Minibinder substitutions against a Pseudomonas DUF7693 domain-containing protein

The surface this binder covers on its target, a DUF7693 domain-containing protein from Pseudomonas, has two parts. One is a helix and adjoining loop, where charged and polar side chains lie beside a leucine and an isoleucine. The other is the start of a later helix, which presents a tryptophan and a glutamate. The binder is a helical minibinder of 89 residues. All structures, and the effect of every substitution, are computed rather than measured.

Target sequence: MSAAPLSSRETCQLFRDIALGIRTLRNLDETPWADALGATMVVGADGWIITLRIHEDGRFHCERCESLDGRVYAFDSSQRYGTDPIELLSTWELARLATLLGEM

Starting design: SDPAKIRAAYRAAKAIFAEFAGGSDEENHYYASSALVLVLSLSMAGVPDRGVIKRELKRHLRELDGLDPRVVTDELADRLLDAFAEVMQ

Co-folded model of the target and the binder:
Amino acid sequence: MSAAPLSSRETCQLFRDIALGIRTLRNLDETPWADALGATMVVGADGWIITLRIHEDGRFHCERCESLDGRVYAFDSSQRYGTDPIELLSTWELARLATLLGEM
Amino acid sequence: SDPAKIRAAYRAAKAIFAEFAGGSDEENHYYASSALVLVLSLSMAGVPDRGVIKRELKRHLRELDGLDPRVVTDELADRLLDAFAEVMQ
Repeated sequence: MSAAPLSSRETCQLFRDIALGIRTLRNLDETPWADALGATMVVGADGWIITLRIHEDGRFHCERCESLDGRVYAFDSSQRYGTDPIELLSTWELARLATLLGEM
Repeated sequence: SDPAKIRAAYRAAKAIFAEFAGGSDEENHYYASSALVLVLSLSMAGVPDRGVIKRELKRHLRELDGLDPRVVTDELADRLLDAFAEVMQ
């Protein structure tokens, strides 16, 4: 049996830490933001690995997040409202993340 | 605002929650970061009055999962707002 999956709350906390600057975001696949529109971008934060799906309009969601201890959150389009960690973030956090991602 | 000031505010808040709530490191991390995001959001929205910010902070903290609402006292809120003073400028 695998370990418990990474929860959306735990994943949301990671994004909050990044927005606050407590954890530093890094572009792991070196794809700049403009080239990731309609595709994915792989970023890191203190050993965590995050795959973002970037929509053509610039909105994004967390496709996958792997914690340092190897637990995984994976986006499931059949999930209920409020389980997408990006949807759990405040407007301030989202604006801050968009800024940080756009600088990549 | 200044990332060093945000990190200092976060660390001070985490220590304050350790004192008042006695939670695990991860729980206090959640409480401290939640409190800090709220205060930064209110400050950026132009809410000027410390009394208004304090009331909203206490309301927010009472809604956090795992935090006993009985520890959300005026003393806790004042300690947090003092710790956040430099990031609210």

Binder helix 2 supplies most of the starting interface, with hydrogen bonds to target Gln13, Arg16 and Asp17 and nonpolar contacts with target Leu20 and Trp92. Binder helix 1 rests against target Leu20 and Ile22, and binder Asp65 forms a salt bridge with target Arg9. Each candidate is made from the current lead, the best design so far, beginning with the starting design. Residues belong to the binder unless marked as the target's.

1. This candidate has valine in place of Leu40, a helix 2 residue that rests against target Trp92. The substitution is predicted to destabilize the complex severely, and the starting design remains the lead. No reliable bound arrangement emerges. Valine is shorter and less suited to a helix, so it may fail to cover the tryptophan ring.

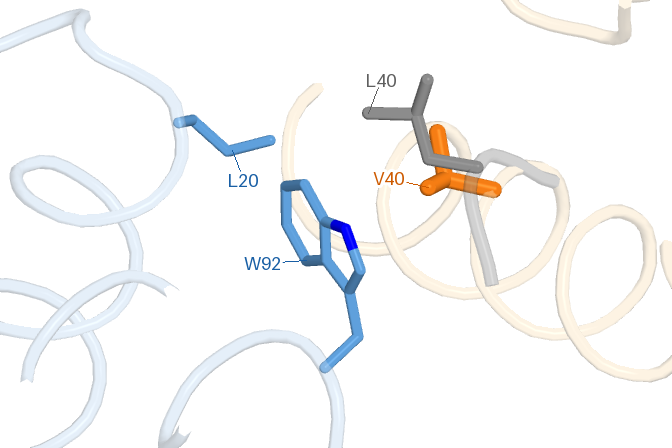
Valine (orange) in place of Leu40 (gray), with target Leu20 and Trp92 in blue. These views use one predicted model apiece and draw its polar contacts as dashes; a bond that most other predictions lack is treated as absent in the text.

2. Aspartate in place of Leu40 alters the same contact with target Trp92. The modelled complex appears far less stable than the current lead's, so leucine stays. The binder has no dependable placement on the target. A carboxylate is costly to remove from water and probably makes a poor substitute for leucine's nonpolar surface.

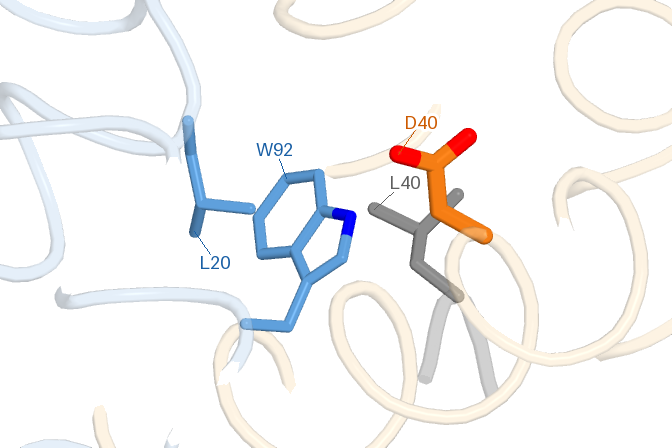
Aspartate in place of Leu40, with target Leu20 and Trp92.

3. Methionine goes in place of Tyr30, which sits on helix 2 and only grazes target Gln13 and Arg16. We'd expect binding to be much weaker than the current lead's, and tyrosine is retained. The variant cannot be positioned with confidence. Tyrosine's light contacts do not explain so large a loss, though its rigid ring may provide support that a flexible chain cannot.

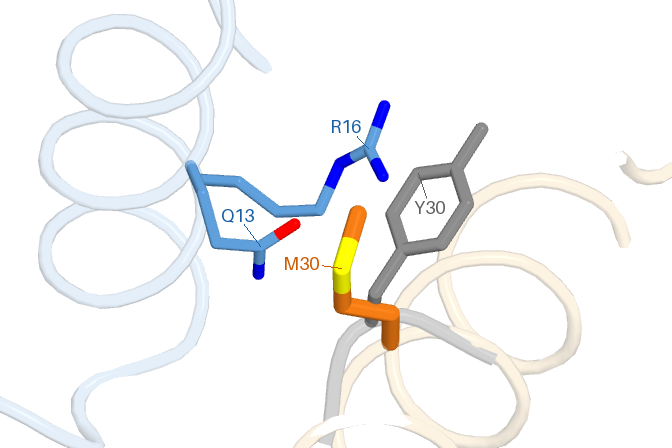
Methionine in place of Tyr30, with target Gln13 and Arg16.

4. Arginine in place of Val37 changes the middle of helix 2, where valine nestles among target Arg16, Leu20, Trp92 and Glu93. Predicted binding is sharply reduced, and the lead is unchanged. No convincing complex results. Arginine is probably too large for this space, and it would bring positive charge close to target Arg16.

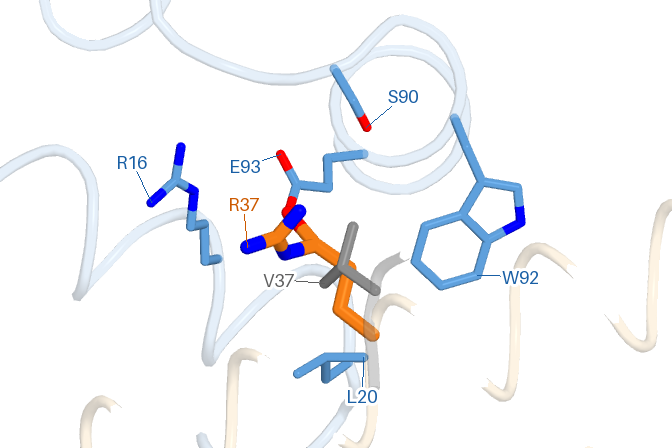
Arginine in place of Val37, with target Arg16, Leu20, Ser90, Trp92 and Glu93.

5. Lysine in place of Val37 puts a slimmer cation at the same site among target Arg16, Leu20, Trp92 and Glu93. Incorporating it is expected to reduce affinity greatly, so valine stays. The bound arrangement is again uncertain. Target Glu93 apparently cannot compensate for either long, positive side chain, which suggests a site suited to something compact and nonpolar.

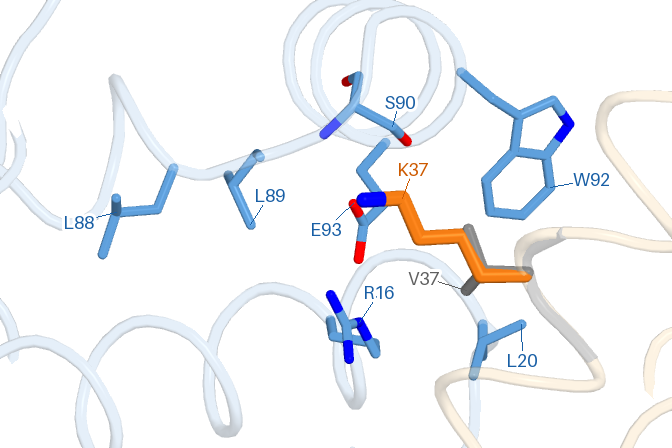
Lysine in place of Val37, overlaid on the earlier design's bound position, with target residues including Arg16, Leu20, Trp92 and Glu93.

6. Glutamate in place of Arg70 reverses the charge of a loop residue that has no lasting contact with the target. As modelled, the substitution leaves binding essentially unaffected, and it is not carried forward. Glutamate does not engage the target either, which is probably why the charge matters little.

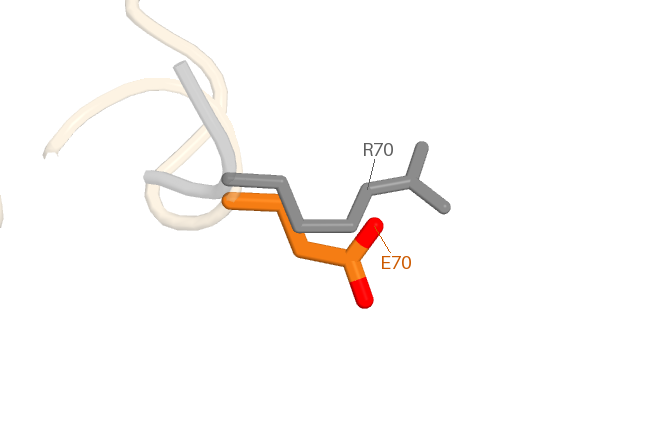
Glutamate in place of Arg70, with no target residue near enough to show.

7. This candidate has arginine in place of Ser43, which lies on helix 2 but does not consistently touch the target. The substitution is predicted to stabilize the complex, and the candidate becomes the current lead. Arg43 also lacks a persistent partner on the target, so contacts do not explain the gain. Arginine favors helices more than serine does and might steady this one.

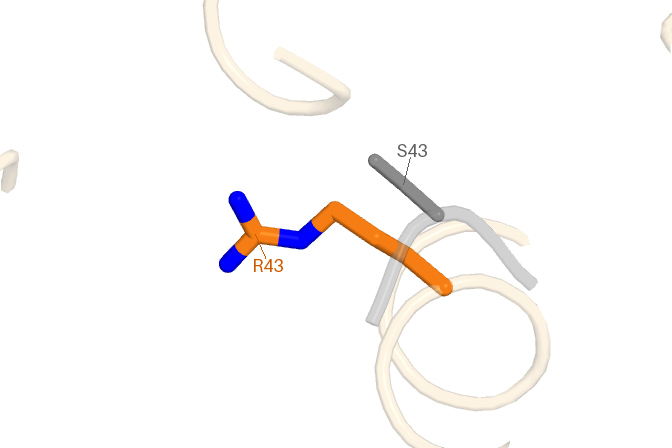
Arginine in place of Ser43, with no target residue near enough to show.

8. Valine goes in place of Met88, a helix 4 residue without a regular target contact. The computed complex appears about as stable as the current lead's, and methionine is kept. Val88 gains no partner, while Met44 loses a contact that the lead makes with target Thr91. Neither difference seems to matter much.

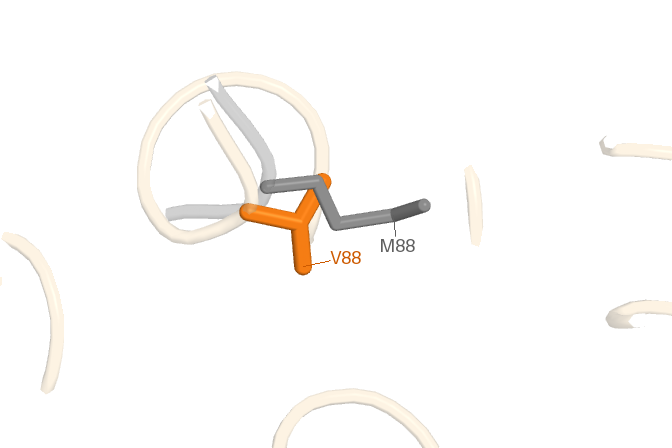
Valine in place of Met88, with no target residue near enough to show.

9. Lysine in place of Ser41 lengthens a helix 2 side chain that just brushes target Ser90 and Trp92. For this variant we'd expect far weaker binding than the current lead's, and it is set aside. No trustworthy binding geometry is found. The neighboring target helix begins here, and its exposed backbone NH groups probably make an unfavorable setting for a long, positive side chain.

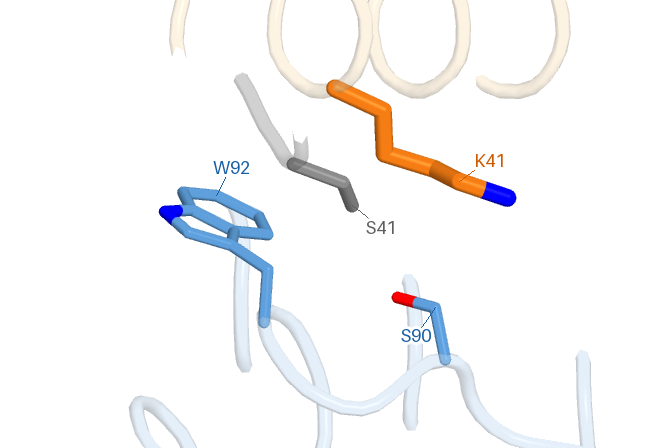
Lysine in place of Ser41, with target Ser90 and Trp92.

10. Valine in place of Tyr10 removes a helix 1 ring that leans on target Ile22. Predicted binding is roughly unchanged, and the lead keeps tyrosine. Val10 has no stable target contact, but Ile6 and Arg7 now meet target Ile22, and Arg7 hydrogen bonds to its backbone. Meanwhile, His29 loses a hydrogen bond to target Gln13, and Met44 separates from target Thr91 and Trp92. These gains and losses may cancel.

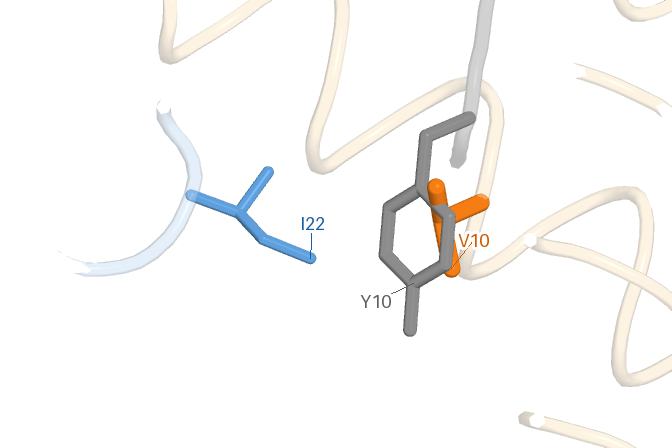
Valine in place of Tyr10, with target Ile22.

11. Threonine goes in place of Ser33, a helix 2 residue that hydrogen bonds to target Gln13 and lies against target Arg16. Incorporating it is expected to boost affinity, and this candidate, which also carries Arg43, becomes the current lead. Thr33 keeps both interactions and also reaches target Leu20, although His29 gives up its hydrogen bond to target Gln13. The likely benefit is the extra methyl group, which adds nonpolar contact while the hydroxyl is preserved.

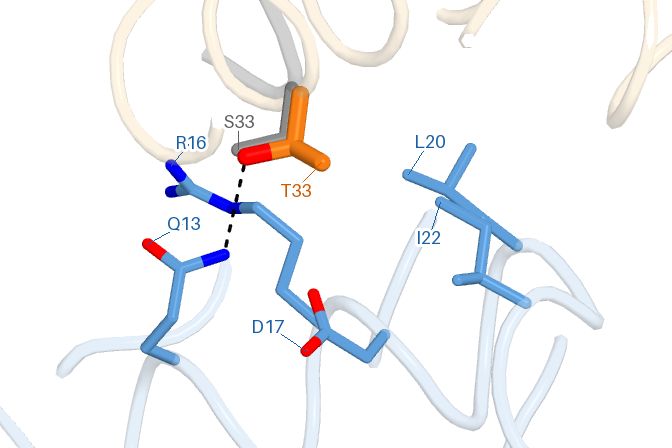
Threonine in place of Ser33, with target Gln13, Arg16, Asp17, Leu20 and Ile22.

12. Arginine in place of Tyr30 replaces the ring that skims target Gln13 and Arg16. According to the prediction, this greatly decreases binding, so tyrosine stays. Arg30 makes only a glancing contact with target Gln13, and His29 shifts its packing from target Gln13 to target Ile22. Loss of the ring may be compounded by repulsion from target Arg16.

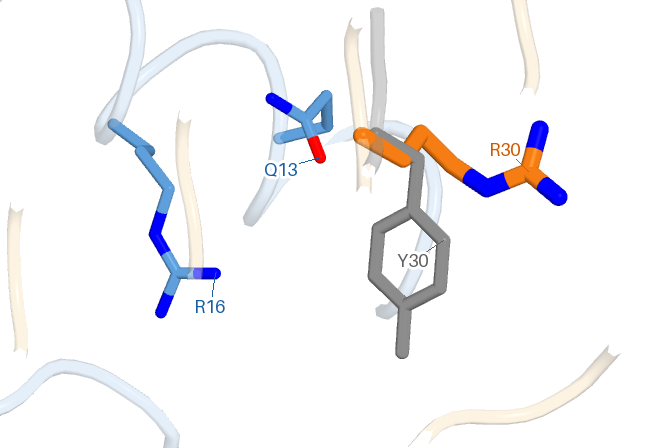
Arginine in place of Tyr30, with target Gln13 and Arg16.

13. Methionine in place of Ser41 puts a long, neutral side chain where serine lightly touches target Ser90 and Trp92. The predicted outcome is a less stable complex, and the substitution is dropped. Met41 does settle against target Trp92, so added contact alone is not enough. A bulky nonpolar group may shield the polar start of the target helix from water without offering it a good hydrogen bond.

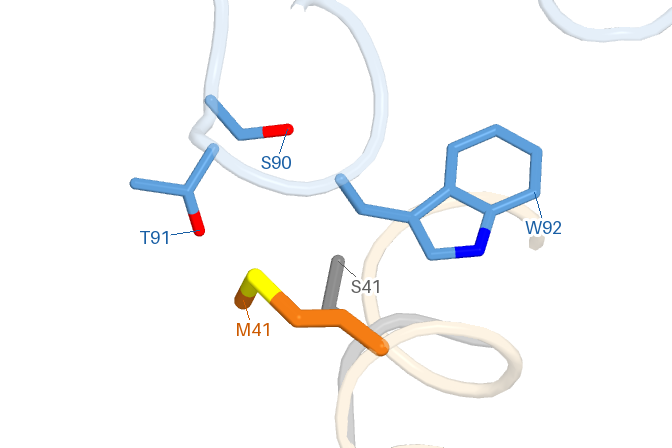
Methionine in place of Ser41, with target Ser90, Thr91 and Trp92.

14. Asparagine in place of Tyr30 puts a small amide where the ring grazes target Gln13 and Arg16. Carrying it, the modelled complex appears less stable than the current lead's, and the lead stands. Asn30 makes firmer contact with target Gln13. That apparently does not make up for the missing ring, and asparagine's low helix preference may add to the cost.

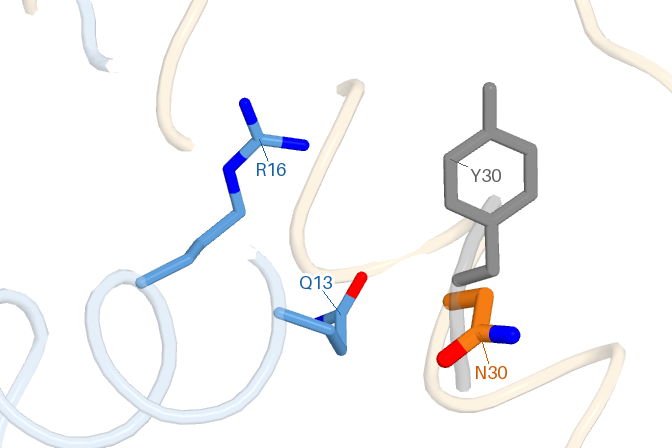
Asparagine in place of Tyr30, with target Gln13 and Arg16.

15. Phenylalanine in place of Tyr30 removes only the hydroxyl from the side chain bordering target Gln13 and Arg16. We'd expect binding on par with the current lead's, and the substitution is not adopted. Phe30 keeps the same faint contacts with both residues. This points to the aromatic ring as the useful feature, with the hydroxyl largely dispensable.

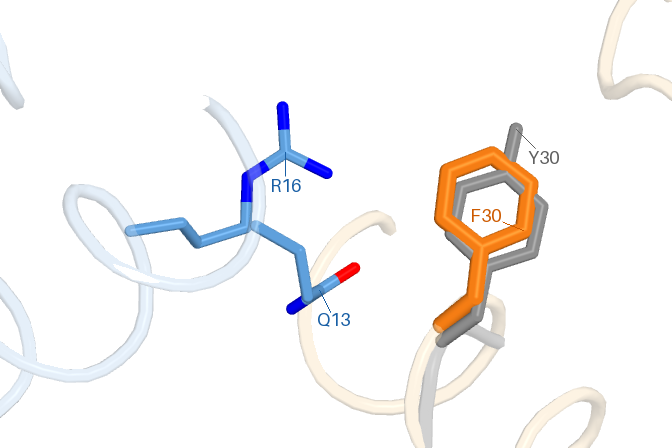
Phenylalanine in place of Tyr30, with target Gln13 and Arg16.

16. Leucine in place of Tyr30 sets a branched nonpolar group where the ring brushes target Gln13 and Arg16. Computed binding is reduced, and tyrosine remains. Leu30 presses on target Gln13, while His29 trades that contact for one with target Ile22. Ser34 loses its hydrogen bond to target Arg16, and Val37 parts from target Trp92. Hydrophobicity alone seems insufficient, and a flat ring may help seat helix 2.

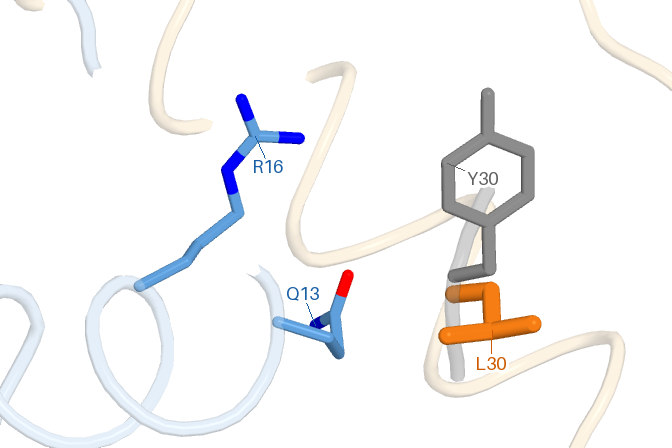
Leucine in place of Tyr30, with target Gln13 and Arg16.

17. Aspartate in place of Ser41 brings a short, negative side chain to a position in marginal contact with target Ser90 and Trp92. Incorporating it is predicted to raise affinity, and the candidate becomes the current lead. Asp41 fits against both residues and hydrogen bonds to the backbone of target Trp92. Elsewhere, His29 gains contact with target Ile22, and Val37 loses contact with target Trp92. The carboxylate probably caps the start of the target helix by accepting a hydrogen bond from an exposed NH, a role that suits neither lysine nor methionine.

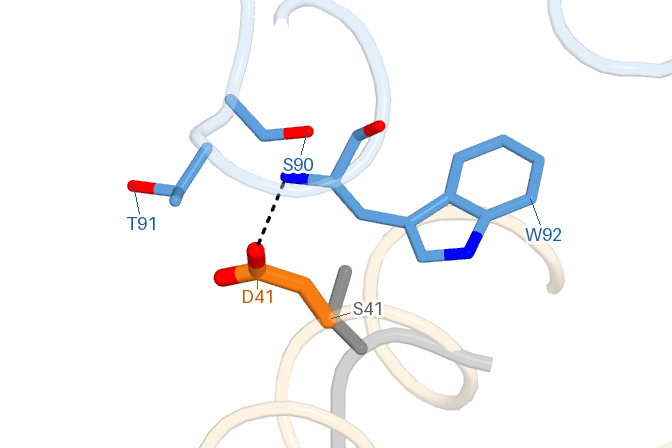
Aspartate in place of Ser41, with target Ser90, Thr91 and Trp92.

The best design overall is candidate 17, which combines threonine in place of Ser33, aspartate in place of Ser41 and arginine in place of Ser43. It is predicted to bind far better than the starting design, and its interface is modelled with confidence.

Final design: SDPAKIRAAYRAAKAIFAEFAGGSDEENHYYATSALVLVLDLRMAGVPDRGVIKRELKRHLRELDGLDPRVVTDELADRLLDAFAEVMQ

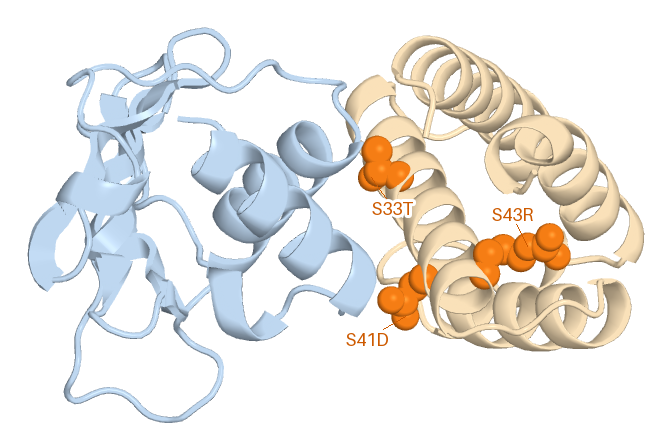
The whole final complex, with the target in pale blue, the binder in pale orange and the side chains that differ from the start as orange spheres.

Against this target, the predictions favor a helix with a closely fitted nonpolar center. Compact Val37 sits among target Arg16, Leu20 and Glu93, Leu36 meets target Leu20, and Leu40 and Met44 cover target Trp92. From helix 1, Ile6 and Tyr10 extend the patch over target Leu20 and Ile22, though valine is tolerated at position 10.

Around that center, they favor polar groups with specific partners: His29 with target Asp17, Ser34 with target Arg16, and Asp65 with target Arg9. Threonine at 33 serves both target Gln13 and target Leu20, and aspartate at 41 engages the backbone of target Trp92. Position 30 does best with an aromatic ring. Tyr30 hydrogen bonds to target Arg9 in the final design, but phenylalanine does about as well in the preceding lead. Arginine is preferred to serine at 43, for reasons the contacts leave open.

The predictions disfavor long, positive side chains at 37, shorter or acidic replacements for Leu40, lysine or methionine at 41, and nonaromatic residues at 30, even those that touch the target more closely.